# Mutations at the interface between a nanobody and the acyltransferase YncA

The target was the L-amino acid N-acyltransferase YncA from Actinomycetes, possibly a single domain of it: MLRPATAADAELLFSWANDPETRARSFSGTAITWSDHLQWFTALLADTERALWLLESDGRAVASIRFEPFGDRARVSVQVAPGERGQGHGRRVVAEASALYVSASGRGLLAEVKPDNAASIAVFEAAGFHRAADQVDGARRYVLEPVRSGGDGAD

The starting binder was a nanobody (VHH) of 123 residues: QVQLVETGGGLVQAGGSLRLSCAASGSTSRLGLMGWFRQAPGKEREFVATIRGVSGNTYYADSVKGRFTISRDNGKNMVYLQMHSLKPEDTAIYYCAAAYPYDASDISEFDYWGQGTQVTVSS

Co-folded model of the target and the binder:
């Protein structure tokens, strides 16, 4: 079940951010402080142009997805709960949330994926994203456009 | 929207020092992470350093630890990269970058980028 994040999710998401494997892969390396997390999380919940949604399975949150403005599109960021990796939750959250977000907002989506990340590429392609012609820093760009864009003469 | 403008690049001898500045303007109050990346000719853009918006915690690439220091001035919306003991391999275009999240694991998570400033270190 997909749902918006609420203030009650602050401690859960803080614990995900401080998972050791997440820290080891991060450009900010050090343990996350509560003050950095809370400032960001509170600002995100108040921001009508940003969305953070959780995928629940059996009453527990198993993945999150964020949508953030990026030009005329929104950039997609996905996180799978520590201990829930490798069970298809990333694929599920991308498929369900992307369709809902595009329908509700009318904005296209952008994901940037490294060429050697076949799992992420498969996830975005399965969700209907198409590879864009441009690339940045060796990353591939995948886009999902609103259903009504251009193709049937929509006004 | 956020605009980032780098200054302070130039030519310096090996062993020398430079300080890069990044002026942020626009909707900057919610930026959770700012930092520096660099791109040498023929290479991909690589991480240099980041600093968190609230805590001020810093993080550095191994190649620059002990030689570079990132800092910020909240009142001026400025981020700095102080570079010491410069080596020819530090030659690159240096880019300021910013993200609303306090954390990032991939370069694509940085939403805002400056145009870059050239640093050239001669042997």
């Amino acid at each position: 079940m997909l749902r918006p994040a609420t203030a009650a999710d602050a401690e859960l998401l803080f614990s995900w951010a401080n998972d050791p494997e997440t820290r080891a892969r991060s450009f900010s390396g050090t343990a996350i402080t509560w003050s950095d997390h809370l400032q960001w999380f509170t600002a995100l919940l108040a921001d009508t142009e940003r969305a953070l949604w959780l995928l629940e399975s059996d009453g527990r949150a198993v993945a999150s997805i964020r949508f953030e403005p990026f030009g005329d599109r929104a950039r997609v960021s996905v996180q799978v709960a520590p201990g829930e990796r490798g069970q298809g939750h990333g694929r599920r959250v991308v498929a369900e949330a992307s369709a809902l977000y595009v329908s509700a907002s009318g904005r296209g989506l952008l994901a940037e994926v490294k060429p050697d990340n076949a799992a992420s590429i498969a996830v975005f392609e399965a969700a209907g994203f198409h590879r864009a012609a441009d690339q940045v820093d060796g990353a591939r760009r995948y886009v999902l456009e609103p259903v009504r864009s251009g193709g049937d003469g929509a006004d | 929207q956020v605009q980032l403008v780098e200054t302070g690049g130039g030519l310096v001898q090996a062993g020398g020092s430079l300080r890069l500045s990044c002026a942020a303007s626009g909707s900057t109050s919610r930026l959770g992470l700012m930092g520096w990346f660099r791109q040498a000719p023929g290479k991909e853009r690589e991480f240099v350093a980041t600093i968190r918006g609230v805590s001020g915690n810093t993080y550095y690439a191994d190649s620059v630890k002990g030689r570079f220091t990132i800092s910020r001035d909240n009142g001026k919306n400025m981020v700095y990269l102080q570079m010491h003991s410069l080596k020819p391999e530090d030659t690159a275009i240096y880019y300021c970058a910013a993200a609303y999240p306090y954390d990032a694991s991939d370069i694509s998570e940085f939403d805002y980028w400056g145009q870059g400033t050239q640093v050239t270190v001669s042997s």

The site centered on a target loop running from Ser26 to Thr33, with Phe27 lying against the nanobody's framework. Flanking helices presented Arg23, Asp36 and Trp40, and nearby strands added Arg66 and Arg75. Residues are numbered sequentially along each chain, without an antibody numbering scheme.

All structures and binding outcomes were computed, and none was measured experimentally. Each design was made from, and compared with, the best one so far, called the reference.

## Design 1: p.Ser55Asn

Ser55, in the binder's CDR2, touched target Thr33 and hydrogen-bonded to target Asp36 through both backbone and side chain. With asparagine there, predicted binding was reduced, and the starting sequence remained the reference. The complex could not be modelled reliably, but the longer amide may have fitted poorly where a short hydroxyl had reached the carboxylate.

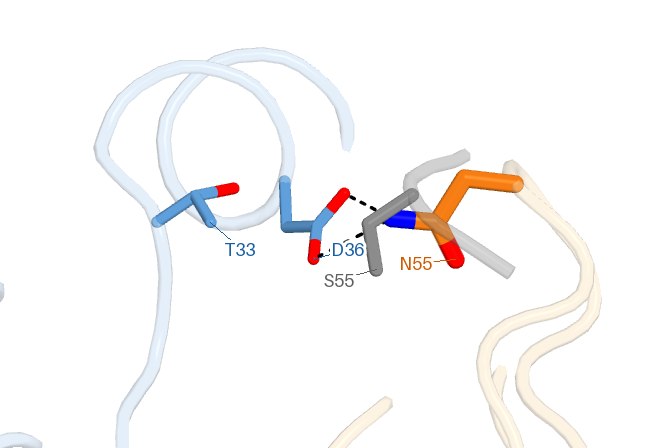
The p.Ser55Asn site beside target Thr33 and Asp36, with the old side chain in gray, the new in orange and target residues in blue. Here and below, any dashes link polar atoms that lie close in one sampled model; some don't hold up in repeat predictions, and the text doesn't count them.

## Design 2: p.Arg52His/p.Val54Asn/p.Tyr59Phe

In CDR2, Arg52 hydrogen-bonded to target Ser28, Thr30 and Ala31. Binder Val54 rested against target Ser35, Asp36 and Gln39, while binder Tyr59 covered target Phe27 to Gly29. Together, the mutations were predicted to diminish binding greatly and were discarded. No trustworthy pose emerged. Histidine probably could not reproduce arginine's reach, although no mutation could be blamed individually.

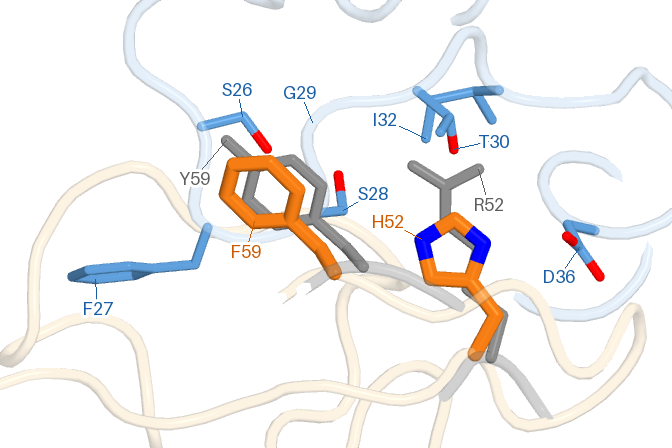
The p.Arg52His and p.Tyr59Phe mutations with target Ser26 to Thr30, Ile32 and Asp36.

## Design 3: p.Ser105Met

Ser105, in CDR3, only grazed target Arg25, Ser26 and Phe27. Methionine was predicted to boost binding, and this design became the reference. The new side chain lay against target Thr22, Arg25 and Ser26, while binder Leu33 gained contact with target Ser28. A longer, flexible residue apparently covered surface that serine had left unused.

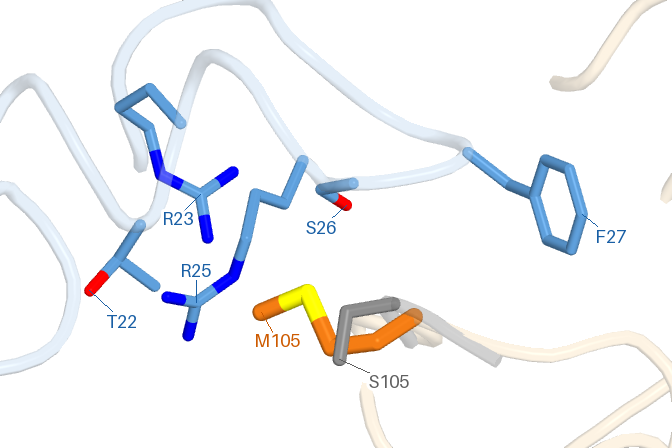
The p.Ser105Met mutation with target Thr22, Arg23 and Arg25 to Phe27.

## Design 4: p.Glu109Thr

Binder Glu109, also in CDR3, made marginal contact with target Arg75. Predicted binding was reduced by threonine, which was not retained. It found no stable partner, and amid other shifts binder Thr50 lost its packing against target Phe27. Removing a negative charge near an arginine may have mattered, even without a salt bridge.

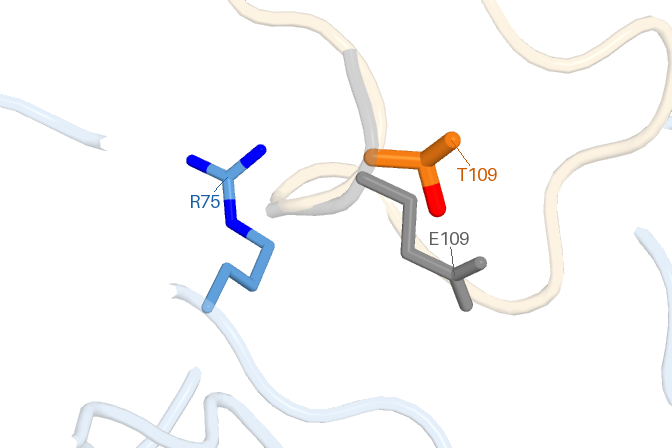
The p.Glu109Thr mutation near target Arg75.

## Design 5: p.Asp103His

Asp103 of CDR3 formed a salt bridge with target Arg23 and a hydrogen bond with target Ser26. Histidine was predicted to diminish binding, so the reference stood. The ring touched target Trp40 but kept neither polar interaction. That contact, and a new salt bridge between binder Glu109 and target Arg66, seemed insufficient compensation.

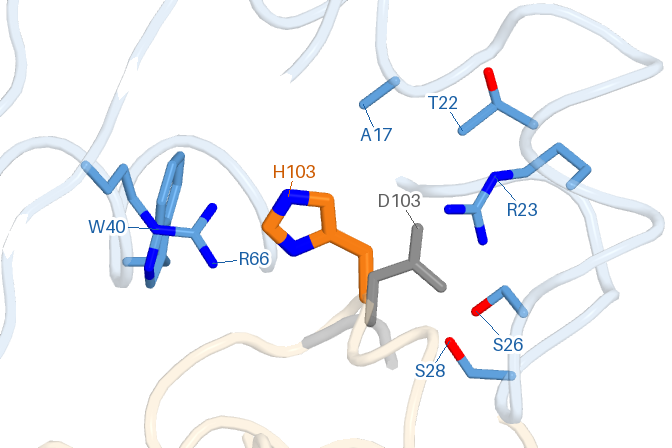
The p.Asp103His mutation with target residues including Arg23, Ser26 and Trp40.

## Design 6: p.Pro101Tyr

Binder Pro101, in CDR3, sat against target Trp40. With tyrosine, predicted binding was greatly improved, giving a new reference. Tyr101 preserved the tryptophan contact, extended to target Arg66 and hydrogen-bonded to target Gln79. A large ring tipped with a hydroxyl probably suited this mixed aromatic and polar surface, bridging helix and strands as proline could not.

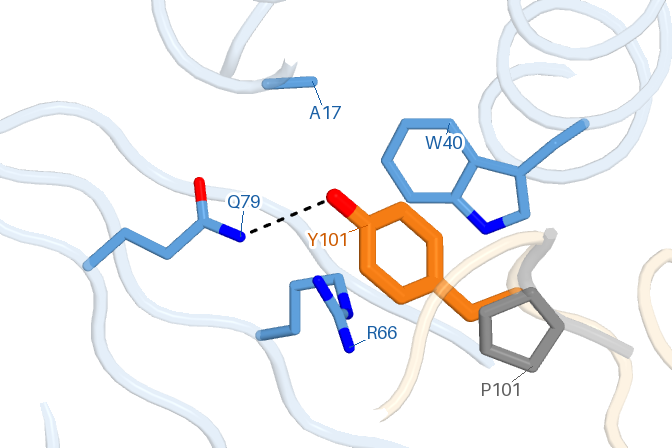
The p.Pro101Tyr mutation with target Ala17, Trp40, Arg66 and Gln79.

## Design 7: p.Gly32Ser

Gly32, in CDR1, had no consistent contact with the target. Serine left predicted binding essentially unchanged and was not adopted. It hydrogen-bonded to target Gln39 and touched target Trp40, but binder Thr50 and Arg52 lost hydrogen bonds to target Phe27 and Thr30, respectively. Gains and losses may have cancelled.

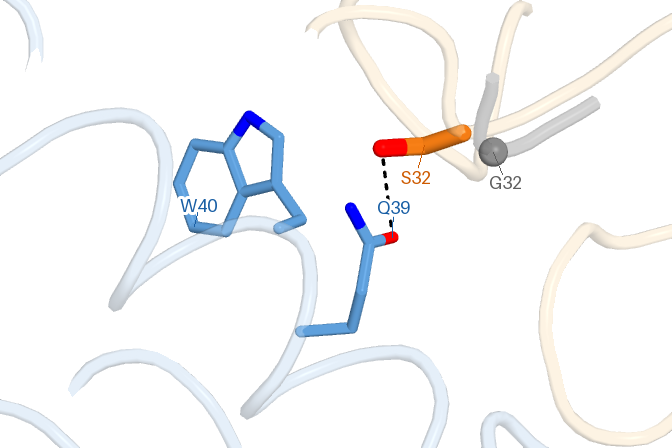
The p.Gly32Ser mutation beside target Gln39 and Trp40.

## Design 8: p.Arg30Ser/p.Leu31Ile/p.Tyr101Leu

Binder Arg30, in CDR1, formed a salt bridge with target Asp47 and a hydrogen bond to the backbone of target Ala43. Its neighbor Leu31 brushed target Gln39, and binder Tyr101 spanned target Trp40, Arg66 and Gln79.

Predicted binding was sharply reduced, and the combination was dropped. In the binder, Ser30 and Ile31 made only glancing contacts, while Leu101 reached target Trp40 alone. Losing the salt bridge and the tyrosine's reach could both have contributed, but their effects were not separated.

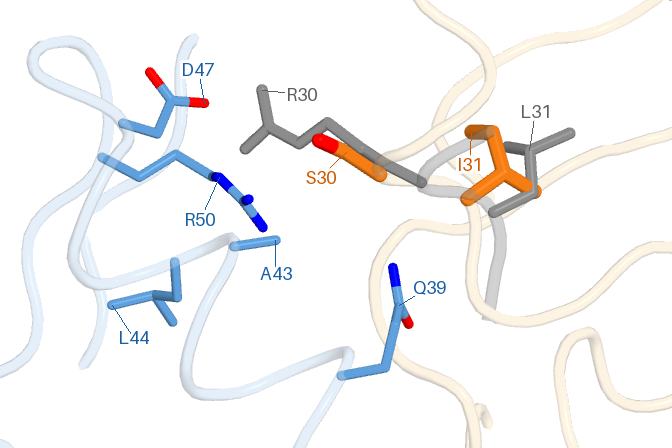
The p.Arg30Ser and p.Leu31Ile mutations with target Gln39, Ala43, Leu44, Asp47 and Arg50.

## Design 9: p.Met105Asp/p.Asp106Ser/p.Glu109Asp

Within CDR3, Met105 contacted target Thr22, Arg25 and Ser26. Binder Asp106 formed a salt bridge with target Lys114, and binder Glu109 skimmed target Arg75. This set was predicted to boost binding and passed into the reference.

Binder Asp105 now formed a salt bridge with target Arg25 and a backbone hydrogen bond to target Lys114. Binder Ser106 gave up the lysine salt bridge, and Asp109 stayed peripheral. The negative charge may have been better placed at position 105, though the gain belonged to the set as a whole.

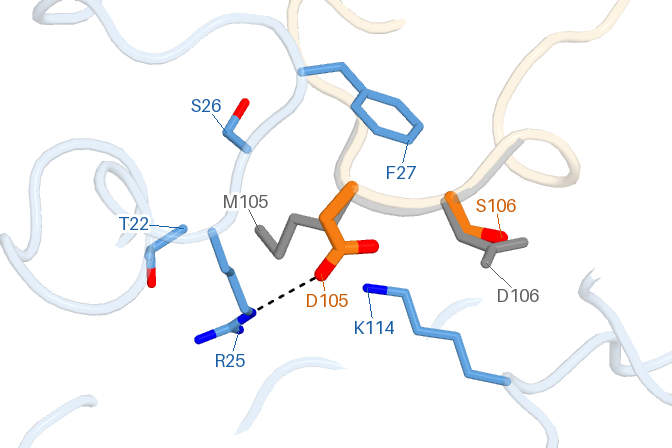
The p.Met105Asp and p.Asp106Ser mutations with target Thr22, Arg25 to Phe27 and Lys114.

## Design 10: p.Arg52His/p.Val54His/p.Ala104His

Binder Arg52 bonded to the target's central loop, and binder Val54 lay against the helix around target Asp36. The backbone of binder Ala104 hydrogen-bonded to target Ser26 and Phe27. The histidines were predicted to diminish binding severely, and none was kept. The modelled arrangement was too uncertain to interpret. Lost arginine bonds and crowding were both plausible; design 2 shared p.Arg52His, but neither design tested it alone.

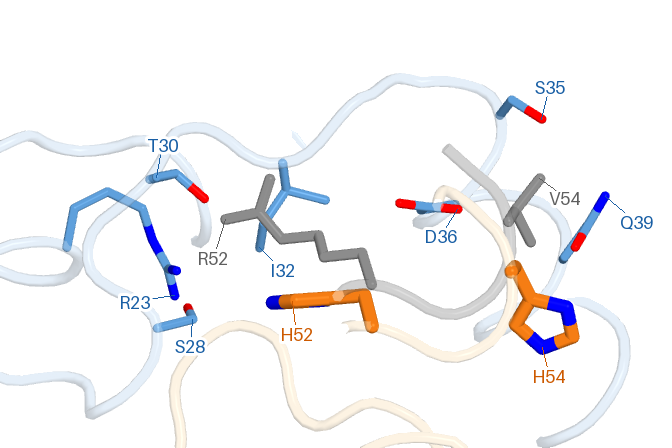
The p.Arg52His and p.Val54His mutations with target residues including Ser28, Thr30, Asp36 and Gln39.

## Design 11: p.Leu33Pro

Leu33, in CDR1, leaned against target Ser28. Proline left predicted binding much reduced and was rejected. It had no lasting target contact, and binder Phe37 and Thr50 both lost hold of target Phe27. Because proline restricts the backbone and lacks an amide hydrogen, it may have distorted the surface that received this phenylalanine.

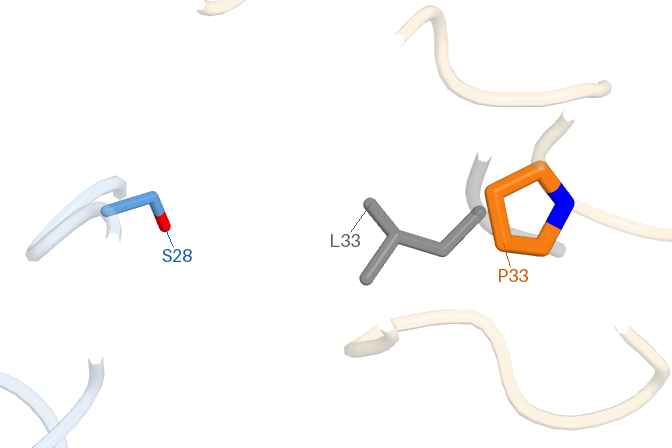
The p.Leu33Pro mutation beside target Ser28.

## Design 12: p.Asp103Met

Binder Asp103 still paired with target Arg23 and Ser26. Replacing it with methionine was predicted to diminish binding, and aspartate stayed. Methionine touched target Ala17, Thr22 and Arg23 without polar bonds, and the salt bridge from binder Asp105 to target Arg25 also disappeared. As with histidine, packing seemed a poor substitute for a carboxylate here.

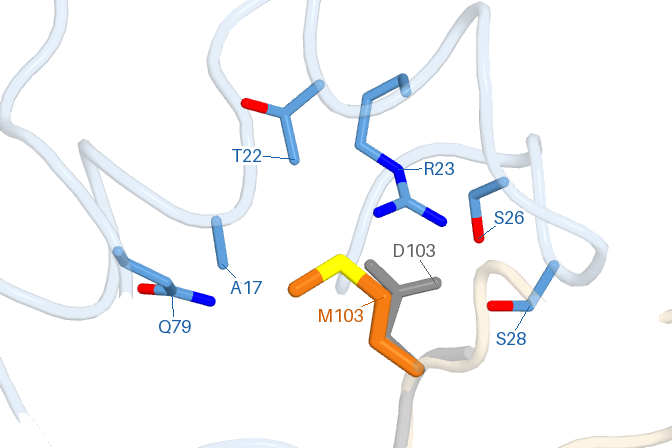
The p.Asp103Met mutation with target residues including Ala17, Thr22, Arg23 and Ser26.

## Design 13: p.Tyr59Thr/p.Tyr102Gln/p.Asp109Leu

Binder Tyr59 covered target Phe27 to Gly29, and binder Asp109 lay at the fringe of target Arg75. Tyr102 of CDR3 nestled among target Ala17, Ile32, Asp36, His37 and Trp40, hydrogen-bonding to the histidine.

Predicted binding was strongly reduced, so the reference was retained. Binder Thr59 no longer reached target Gly29, binder Gln102 lost target Ala17 and His37, and binder Leu109 remained marginal. The smaller residues at 59 and 102 probably covered the site less well, although the charge lost at 109 may also have counted.

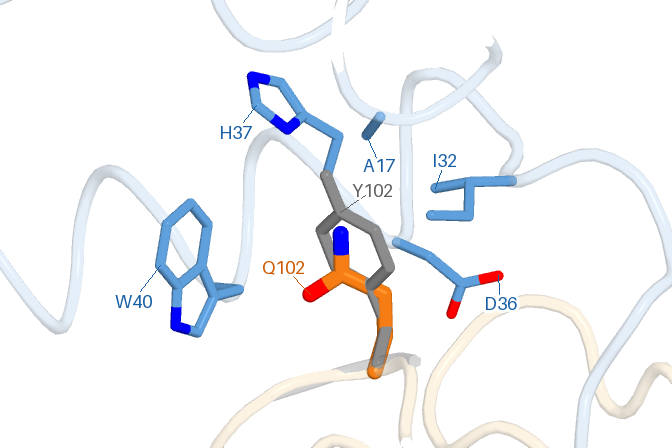
The p.Tyr102Gln mutation with target Ala17, Ile32, Asp36, His37 and Trp40.

## Design 14: p.Leu31Asn

Binder Leu31 had only a faint contact with target Gln39. Asparagine was predicted to diminish binding and was not carried forward. It made no persistent contact, and neighboring binder Arg30 lost both target Ala43 and its salt bridge with target Asp47. The leucine may therefore have served indirectly, by positioning CDR1.

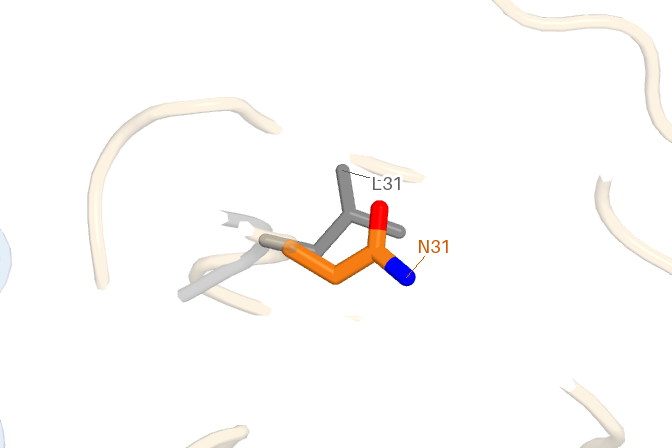
The p.Leu31Asn mutation, with no target residue close enough to be drawn.

## Design 15: p.Val54Thr

Binder Val54 touched target Ser35, Asp36 and Gln39, with a backbone hydrogen bond to the aspartate. Predicted binding was effectively unchanged with threonine, and valine remained. Threonine lost only the Gln39 contact among these, suggesting that a similarly sized, branched side chain was sufficient.

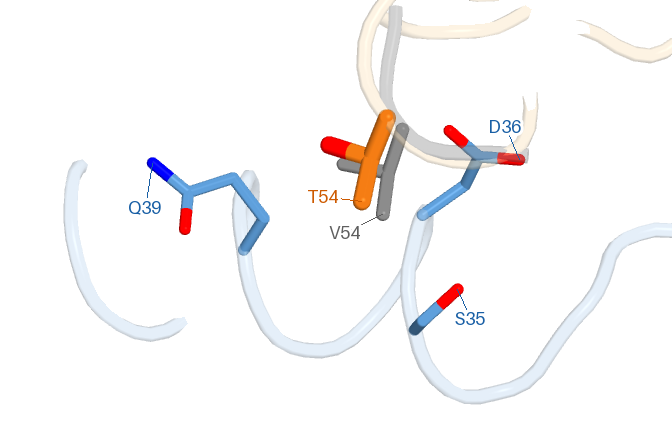
The p.Val54Thr mutation with target Ser35, Asp36 and Gln39.

## The resulting nanobody

Design 9 was the best overall. It carried p.Pro101Tyr/p.Ser105Asp/p.Asp106Ser/p.Glu109Asp relative to the start, all in CDR3, and its predicted binding was greatly improved, with a confidently modelled interface.

Its sequence was: QVQLVETGGGLVQAGGSLRLSCAASGSTSRLGLMGWFRQAPGKEREFVATIRGVSGNTYYADSVKGRFTISRDNGKNMVYLQMHSLKPEDTAIYYCAAAYYYDADSISDFDYWGQGTQVTVSS

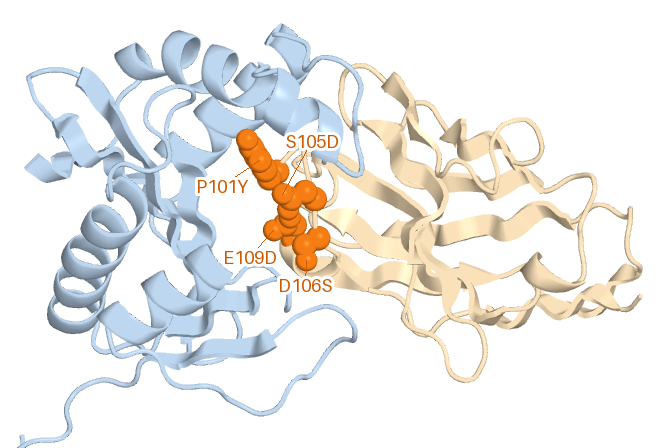
The whole final complex, with the target in pale blue, the binder in pale orange and side chains differing from the start as orange spheres.

## What the predictions favored

The predictions favored aromatic bulk around target Trp40, supplied by binder Tyr101 and Tyr102. Tyr101 had the clearest individual support, although its hydrogen bond to target Gln79 was absent from the final model. The target's basic residues suited carboxylates, with binder Asp103, Asp105 and Asp111 meeting target Arg23, Arg25 and Arg75, respectively. Position 105 also accepted methionine, whereas both replacements at 103 were unfavorable.

The target's central loop was held by binder Phe37, Phe47, Thr50 and Tyr59 around its Phe27, and by hydrogen bonds from binder Arg52 and the Ala104 backbone. Near target Asp36, the models favored serine at binder position 55 and valine or threonine at 54. Binder Arg30 supplied a positive partner for target Asp47.

The predictions argued against proline at binder position 33, asparagine at 31 or 55, threonine at 109 and, with less certainty, histidine at 52. New contacts were of little value when they came at the expense of established ones, and even residues with little direct contact could not be assumed free to change.